# Editing a minibinder against a RelE/ParE family toxin

The binder covered a surface built from helices, strands and loops on a type II toxin-antitoxin system RelE/ParE family toxin from Pseudonocardiaceae. A tryptophan, a tyrosine and several aliphatic side chains made up a hydrophobic patch there, accompanied by acidic residues.

Target sequence: MLAREWDYYTAPGGGSPVAKELQKVKLSEWEVGRLDALLDLVADGMARPNIDFKYLRDGVSEVLIDGRDRTFRLFYADLGGGPLLLALHFISKKRQVDKRALDLAVKRLREWTKRHS

Starting minibinder, 76 residues: RREEMLARMTPEQREQFLAFMARMRSFFGDGDDDFPPPDFDPEDFDPNFDFPPEVFDGYMSPTTYRFLAKAIAALQ

Structure prediction before any mutation:
């Protein structure tokens, strides 16, 4: 399987809210290492469903990054027809999937898809 | 470790890596305050600069480097 490439959801005005979300979290070096392992695993097509990532709904999946003291969630879409993995929403949470966060990721995917069709 | 990685770099690669690290300072919660030096100006950062994969061996994957570099570019 050919390796896939990560990119960021862009807002209609051209900004990247996901990049801001990532910056705001203030990752430690340890947490970057955990993120690195998962990003690479997904991009190489080696991630296992329901083990390394979980499909949620409406084309949106998540990876869970365990940072020891906190958990991060990266919501993304595997767009299927090409090499693109689209990062939709990045949050630090210690609880199960936040329905509001998932709704935002789904909304972002729909907006992005309409603009890139 | 960092010094070993820098030793594998050309001068141009070092400049771009220092620029990347300076930009990433705002992303890290526990980064090294002395590296790059606080007065280093990362104005020449090129998010599309192509590092050979062996330059980052043991530090981060090329996938993750590109992910972070795109984040930096998006916030400029």
């Amino acid at each position: 399987m050919l390796a896939r490439e990560w990119d960021y959801y862009t807002a209609p005005g051209g900004g990247s809210p996901v990049a801001k979300e990532l910056q705001k979290v203030k990752l430690s070096e340890w947490e970057v290492g955990r993120l690195d392992a998962l990003l690479d695993l997904v991009a190489d097509g080696m991630a296992r469903p329901n083990i390394d990532f979980k499909y949620l709904r409406d084309g949106v999946s998540e990876v869970l990054i365990d940072g020891r003291d906190r958990t991060f969630r990266l919501f993304y879409a595997d767009l299927g027809g090409g090499p693109l993995l689209l990062a939709l929403h990045f949050i630090s949470k210690k609880r199960q999937v936040d329905k509001r966060a998932l709704d935002l990721a789904v909304k972002r995917l729909r907006e992005w898809t309409k603009r890139h069709s | 470790r960092r010094e070993e990685m820098l030793a594998r770099m050309t001068p141009e690669q070092r400049e771009q890596f220092l620029a990347f690290m300076a930009r990433m300072r705002s992303f890290f919660g526990d980064g090294d305050d002395d590296f790059p030096p606080p007065d280093f100006d990362p104005e020449d950062f090129d998010p599309n600069f192509d590092f050979p994969p062996e330059v980052f061996d043991g530090y981060m994957s090329p996938t993750t480097y590109r992910f972070l570099a795109k984040a930096i570019a998006a916030l400029q």

At the outset, the binder's second helix lay against target L22, Q23 and V32, while its third helix met target W6, Y8, D36 and L39. All structures and all effects of edits described here were computed, not measured. Each design was made from the best one so far, called the working design, and compared with it.

## A71F/A74E

The A71F/A74E design was predicted to bind far less strongly than the starting binder. In the third helix, binder A71 had rested against target Y8, and binder A74 had grazed target S16 and A19. The edited binder could not be placed reliably. Crowding by phenylalanine was a plausible cause, although the glutamate's effect could not be separated from it.

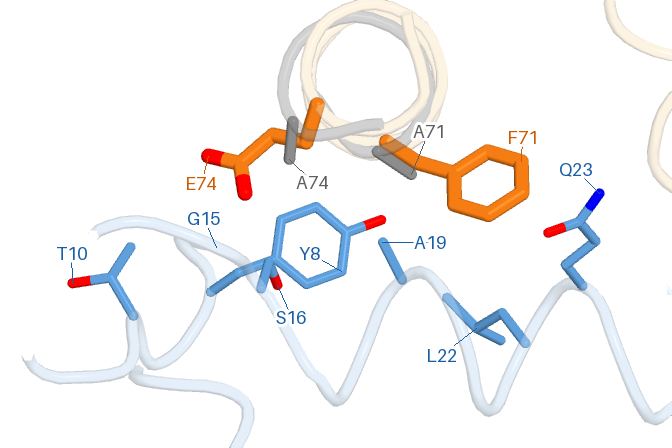
A71F/A74E near target Y8, S16 and A19, with old side chains in gray, new ones in orange and target residues in blue. Only one of the repeated predictions is pictured each time, with dashes for its possible hydrogen bonds; the discussion ignores those that don't recur across predictions.

## S61K/L75A

Owing to S61K/L75A, the modelled complex weakened. Lysine kept binder S61's backbone hydrogen bond to target D36 but lost the side-chain bond. Binder L75 had covered target A19, K20 and Q23, whereas alanine only brushed Q23. Hydrogen bonds from binder S26 and F27 also disappeared. Either edit could have been responsible.

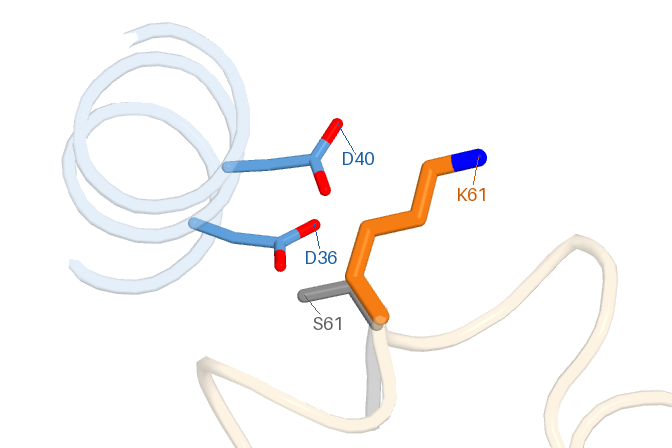
S61K beside target D36 and D40.

## S61K/A71F

Relative to the working design, S61K/A71F greatly weakened the predicted association. The edits removed the hydroxyl bonded to target D36 and put a bulky ring where alanine had met target Y8. No dependable arrangement emerged. Since the earlier S61K design had retained one, suspicion fell mainly on A71F.

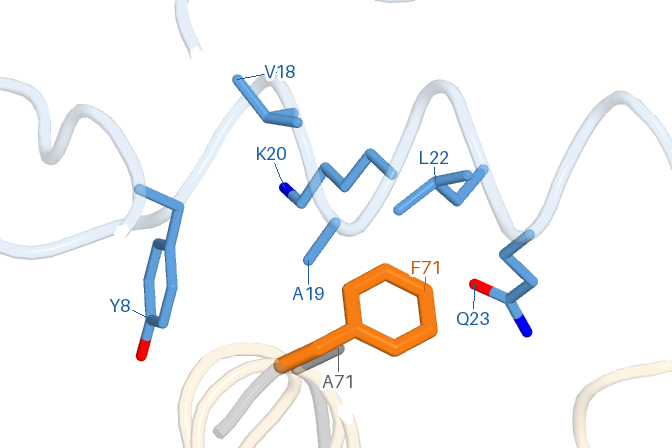
A71F among target Y8, A19, L22 and Q23.

## G29N/A71S

For G29N/A71S, the interface was predicted to bind far worse, and its geometry became uncertain. Binder G29 had formed a main-chain hydrogen bond with target L27, perhaps helped by glycine's conformational freedom. Serine at binder position 71 added little bulk but brought polarity beside target Y8. Either change might have mattered, and the starting binder remained the working design.

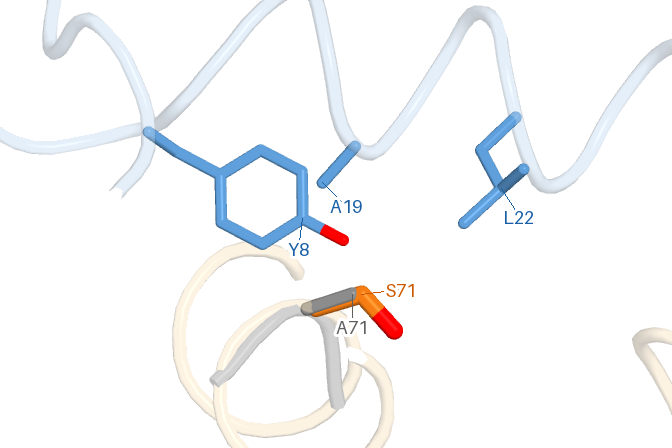
A71S beside target Y8, A19 and L22.

## P36A/F56L

The prediction for P36A/F56L was a probable improvement. Neither loop position held a lasting target contact before or after. Elsewhere, binder F28 settled against target L22, K26 and L27, while binder S26 and F27 gave up hydrogen bonds. The edits may have acted indirectly through the binder's shape, though the contacts did not reveal how. Both were carried forward.

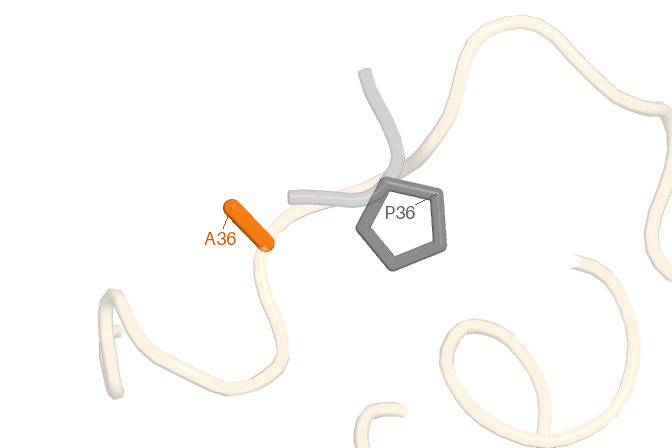
P36A, with the old binder superimposed on the new pose and no target residue near enough to draw.

## F27V/F35M

The computed effect of F27V/F35M on binding was negative. Binder F27 had leaned on target L22 and Q23. The shorter valine kept Q23, adding a backbone hydrogen bond, but no longer reached L22. Methionine lost binder F35's contact with target E29, and binder F28 left target K26 and L27. Reduced packing probably outweighed the new contacts.

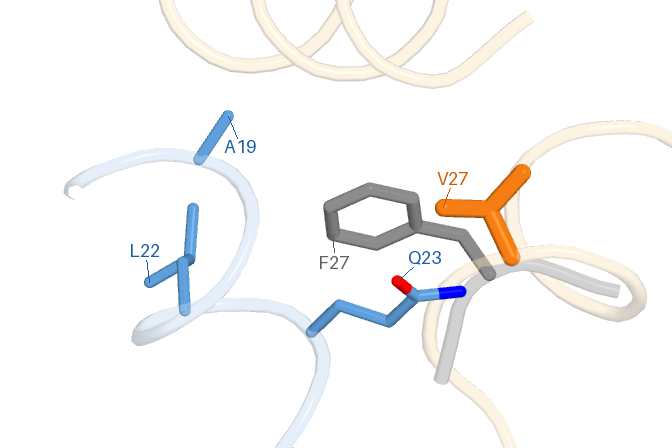
F27V beside target A19, L22 and Q23.

## D30L/D33P

The D30L/D33P design was predicted to bind more strongly than the working design. Neither aspartate had held a steady target contact; the new leucine only skimmed target L27, S28 and E29, and the proline stayed clear. However, binder R25 gained a salt bridge to target E29, binder F28 reached target V32, and binder D34 and F35 left target E29. Removing negative charge from this acidic loop plausibly eased repulsion from the glutamate. Both edits were kept.

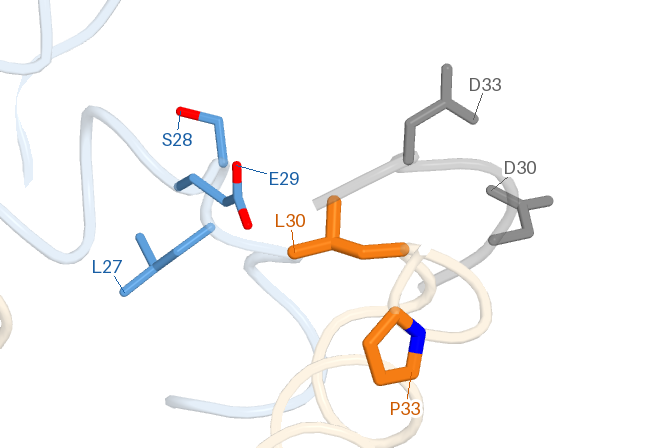
D30L/D33P near target L27, S28 and E29.

## S26K/P53A

With S26K/P53A, the modelled complex held together about as before. Binder S26 had already lost its original hydrogen bonds, and neither position engaged the target consistently with the old or new side chain. The working design stayed unchanged.

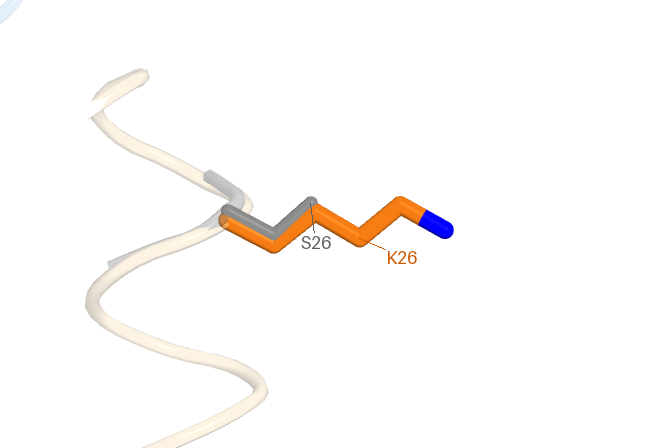
S26K, with no target residue close enough to show.

## E15K/T64G

Relative to the working design, E15K/T64G strengthened the predicted association. Binder T64 had touched target D36 and L39 and hydrogen-bonded to D36. Glycine gave up that packing and bonded to D36 through its backbone. Neighbouring binder T63 gained packing and a hydrogen bond with target D40, while binder R66 loosened from target E5.

Losing a side chain may have let the helix seat differently. Binder position 15 made no steady contact, but its charge reversal could have suited the acidic surface from a distance. Both edits entered the working design.

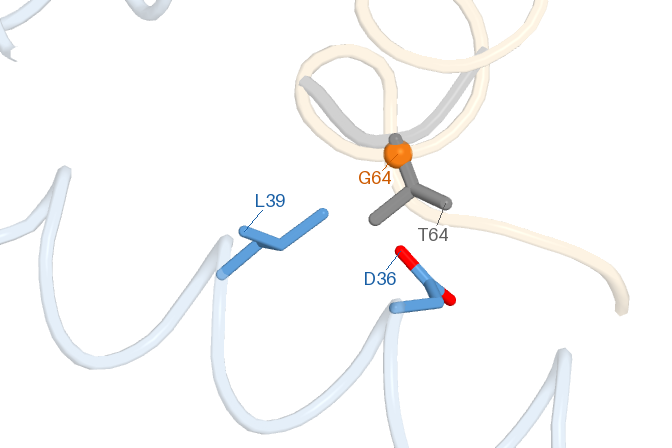
T64G beside target D36 and L39.

## R66S/A71G

For R66S/A71G, the interface was expected to bind worse. Serine lost binder R66's faint contact with target E5, and glycine only grazed target Y8 and A19 where binder A71 had sat against Y8. Alanine's methyl group may have filled useful space and steadied the helix, although the lost positive charge could also have counted.

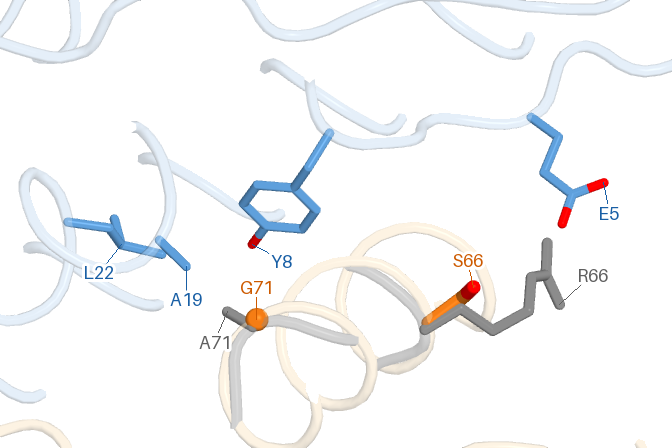
R66S/A71G near target E5, Y8 and A19.

## R25S/A71W

The prediction for R25S/A71W was a probable impairment, and a large one. Serine could not reproduce binder R25's salt bridge to target E29, and tryptophan demanded much more room than alanine beside target Y8. Without a trustworthy placement of the binder, both explanations remained inferences.

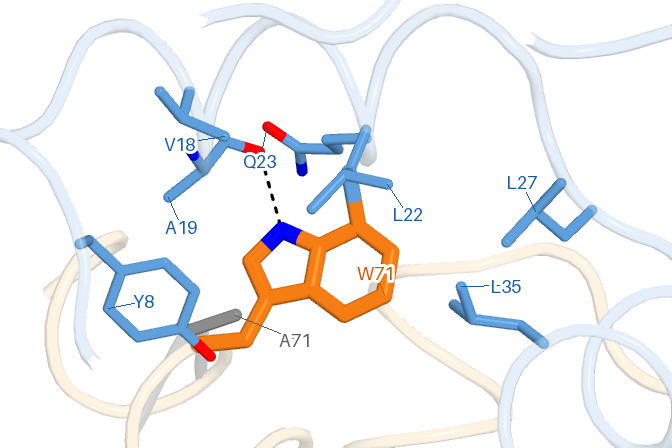
A71W among target Y8, A19, L22 and L35.

## A71R/A74P

The computed effect of A71R/A74P on binding was strongly negative, and the new contacts could not be established. Arginine put a long, charged chain at the small nonpolar contact with target Y8. Proline, which lacks a backbone amide hydrogen, may also have distorted the binder's helix near target S16 and A19.

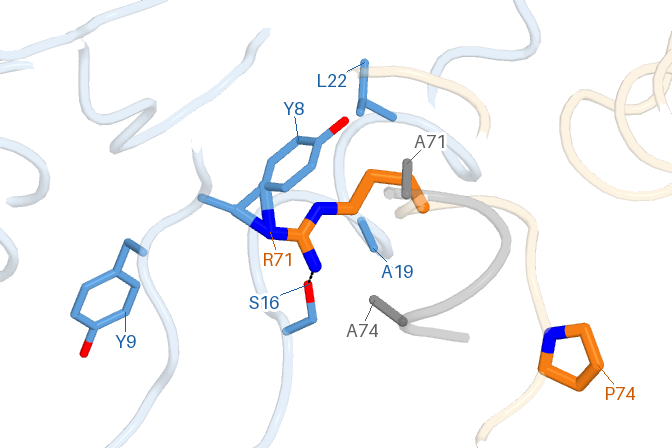
A71R/A74P near target Y8, S16 and A19.

## F28L/F67N

The F28L/F67N design was predicted to bind far less strongly than the working design. Binder F28 had nestled among target L22, K26, L27 and V32, and binder F67 among target W6, Y8, L39 and A87. With both rings gone, no convincing bound arrangement remained. Polar asparagine seemed a particularly poor match for such hydrophobic surroundings, but neither edit was tested alone.

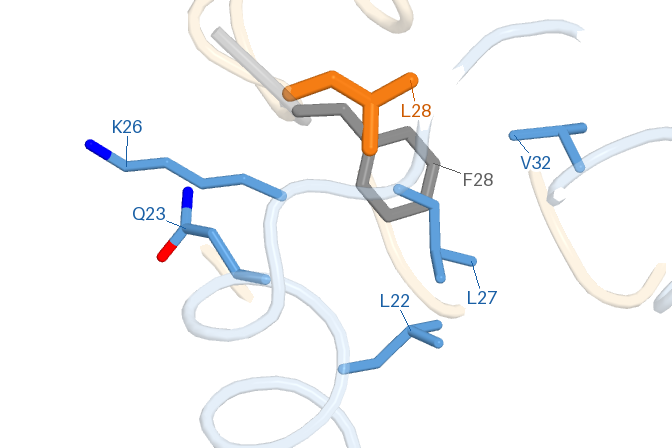
F28L near target L22, K26, L27 and V32, with the variant superimposed on the earlier design's pose.

## G64N/K70N

Owing to G64N/K70N, the modelled complex weakened sharply and had no well-defined geometry. Asparagine restored bulk where binder G64's backbone had bonded to target D36. Binder K70 had lain along target Y8 and bonded to the backbone of target W6, a combination that asparagine was probably too short to reproduce.

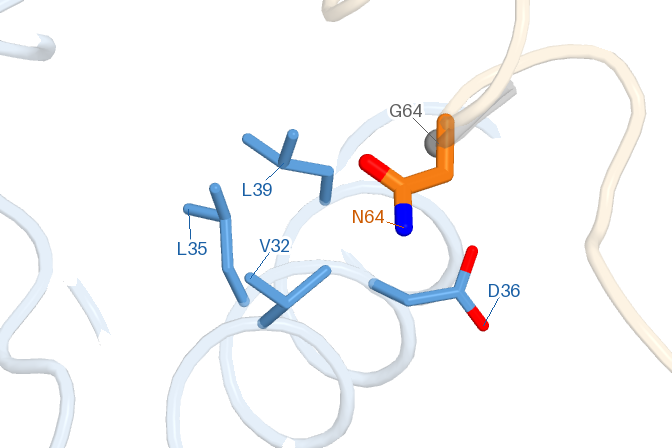
G64N beside target V32, L35, D36 and L39.

## L30S/T63L

Relative to the working design, L30S/T63L weakened the predicted association. Leucine at binder position 63 kept target L39 and reached W6 but lost threonine's packing and hydrogen bond with target D40. Serine dropped binder L30's light contacts. Binder R25 also lost its salt bridge to target E29, and new interactions from binder R2, M24 and S61 apparently did not compensate.

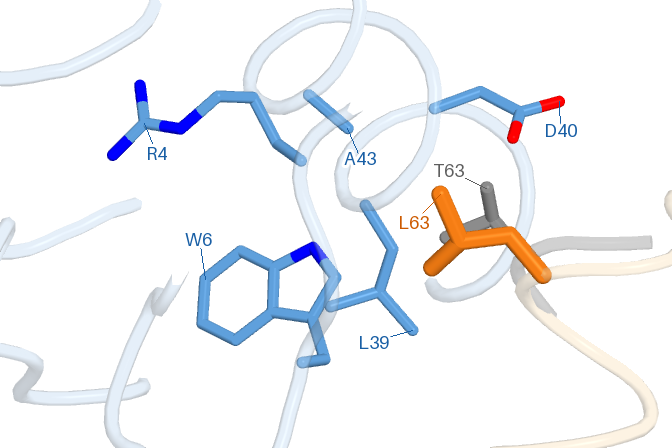
T63L among target W6, L39 and D40.

## F67K/A71F

For F67K/A71F, the interface was predicted to bind far worse, with no reliable position for the binder. Lysine introduced a charge where binder F67 had filled the space by target W6, Y8, L39 and A87, and burying an unpaired charge is costly. Phenylalanine at binder position 71 may again have crowded target Y8.

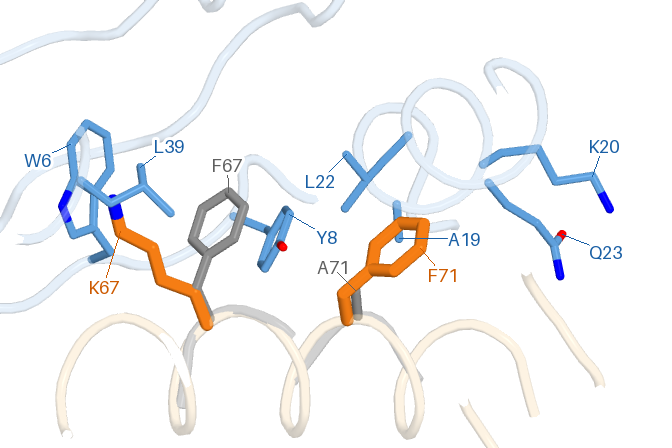
F67K/A71F near target W6, Y8 and L39, with the variant overlaid on the earlier design's pose.

## L30Q/S61N

L30Q/S61N was computed to be a probable impairment, by a wide margin. Yet glutamine replaced binder L30's glancing contacts with a hydrogen bond to the backbone of target L27, and asparagine preserved binder S61's bonds to target D36 and its contact with D40. Binder R25 lost its salt bridge to target E29, but the contacts did not explain so large a decline.

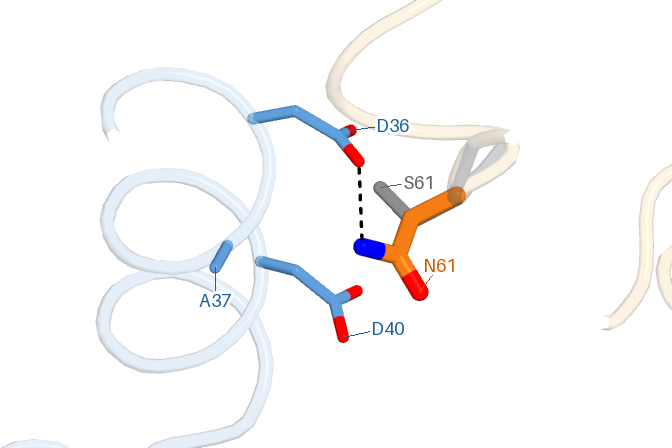
S61N beside target D36, A37 and D40.

## R25Y/A74Q

The predicted effect of R25Y/A74Q on binding was roughly neutral. Tyrosine exchanged binder R25's salt bridge for a hydrogen bond and packing with the same target residue, E29. Glutamine reached further than binder A74, meeting target Y8 and bonding to target S16. The effects may have been small or may have cancelled, and neither edit was kept.

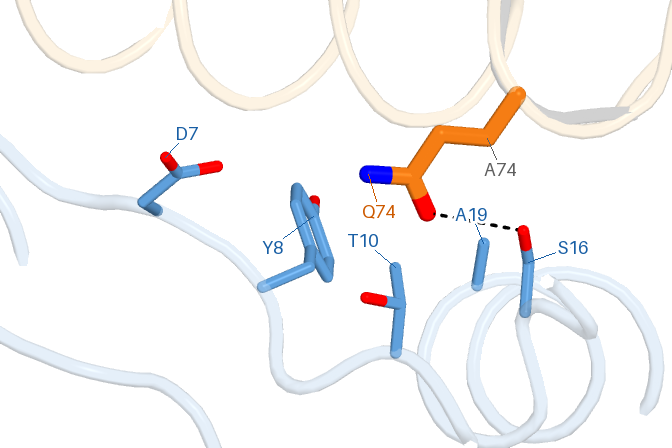
A74Q near target Y8, S16 and A19.

## G64A/K70L

The G64A/K70L design was predicted to bind far less strongly than the working design. Alanine touched target D36 but lacked binder G64's backbone hydrogen bond to it. Leucine preserved binder K70's contact with target Y8 but could not bond to the backbone of target W6. Binder S61 also slipped from target D40. Nonpolar contact seemed a poor substitute for hydrogen bonding at one or both edited sites.

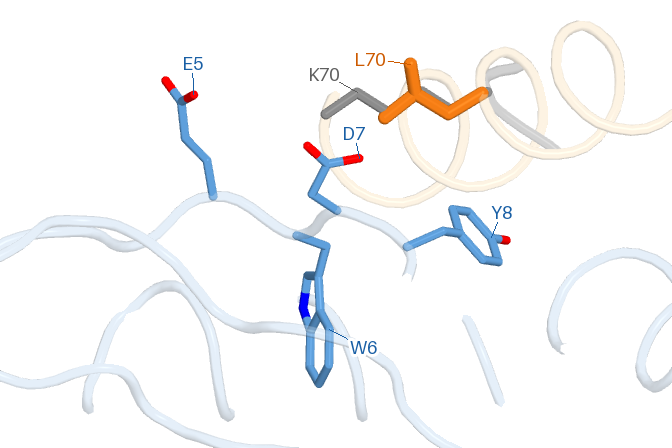
K70L beside target E5, W6, D7 and Y8.

## The final design and what the target favored

The best design carried E15K/D30L/D33P/P36A/F56L/T64G. It was predicted to bind far better than the starting binder, with a confidently modelled interface.

Final sequence: RREEMLARMTPEQRKQFLAFMARMRSFFGLGDPDFAPPDFDPEDFDPNFDFPPEVLDGYMSPTGYRFLAKAIAALQ

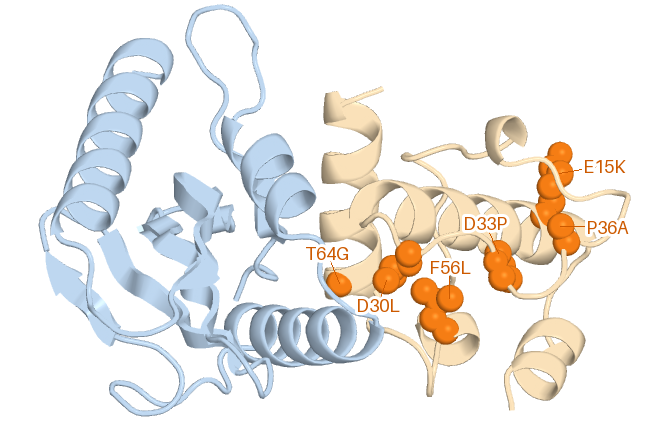
The whole final complex, with the target in pale blue, the binder in pale orange and side chains that differ from the start as orange spheres.

The predictions favored large hydrophobic side chains on the binder's second and third helices. Binder F27 and F28 covered the region around target L22, binder F67 sat among target W6, Y8, L39 and A87, and binder L75 lay over target A19, K20 and Q23. Beside target Y8, they favored a small alanine at binder position 71. Every design with a larger, smaller or more polar residue there fared worse, although each carried a second edit.

Around this core, the favored side chains were compact near target D36 and D40: serine at binder position 61, threonine at 63 and glycine at 64. Binder K70 supplied both length along target Y8 and a donor for the backbone of target W6. Target E29 was partnered by arginine at binder position 25, or about as well by tyrosine when A74Q accompanied it, and the nearby binder loop fared better with fewer aspartates.

The predictions argued against designs that shrank the aromatic anchors or made them polar, added bulk at binder positions 64 or 71, or exchanged the hydrogen-bonding side chains at binder positions 63 and 70 for leucine.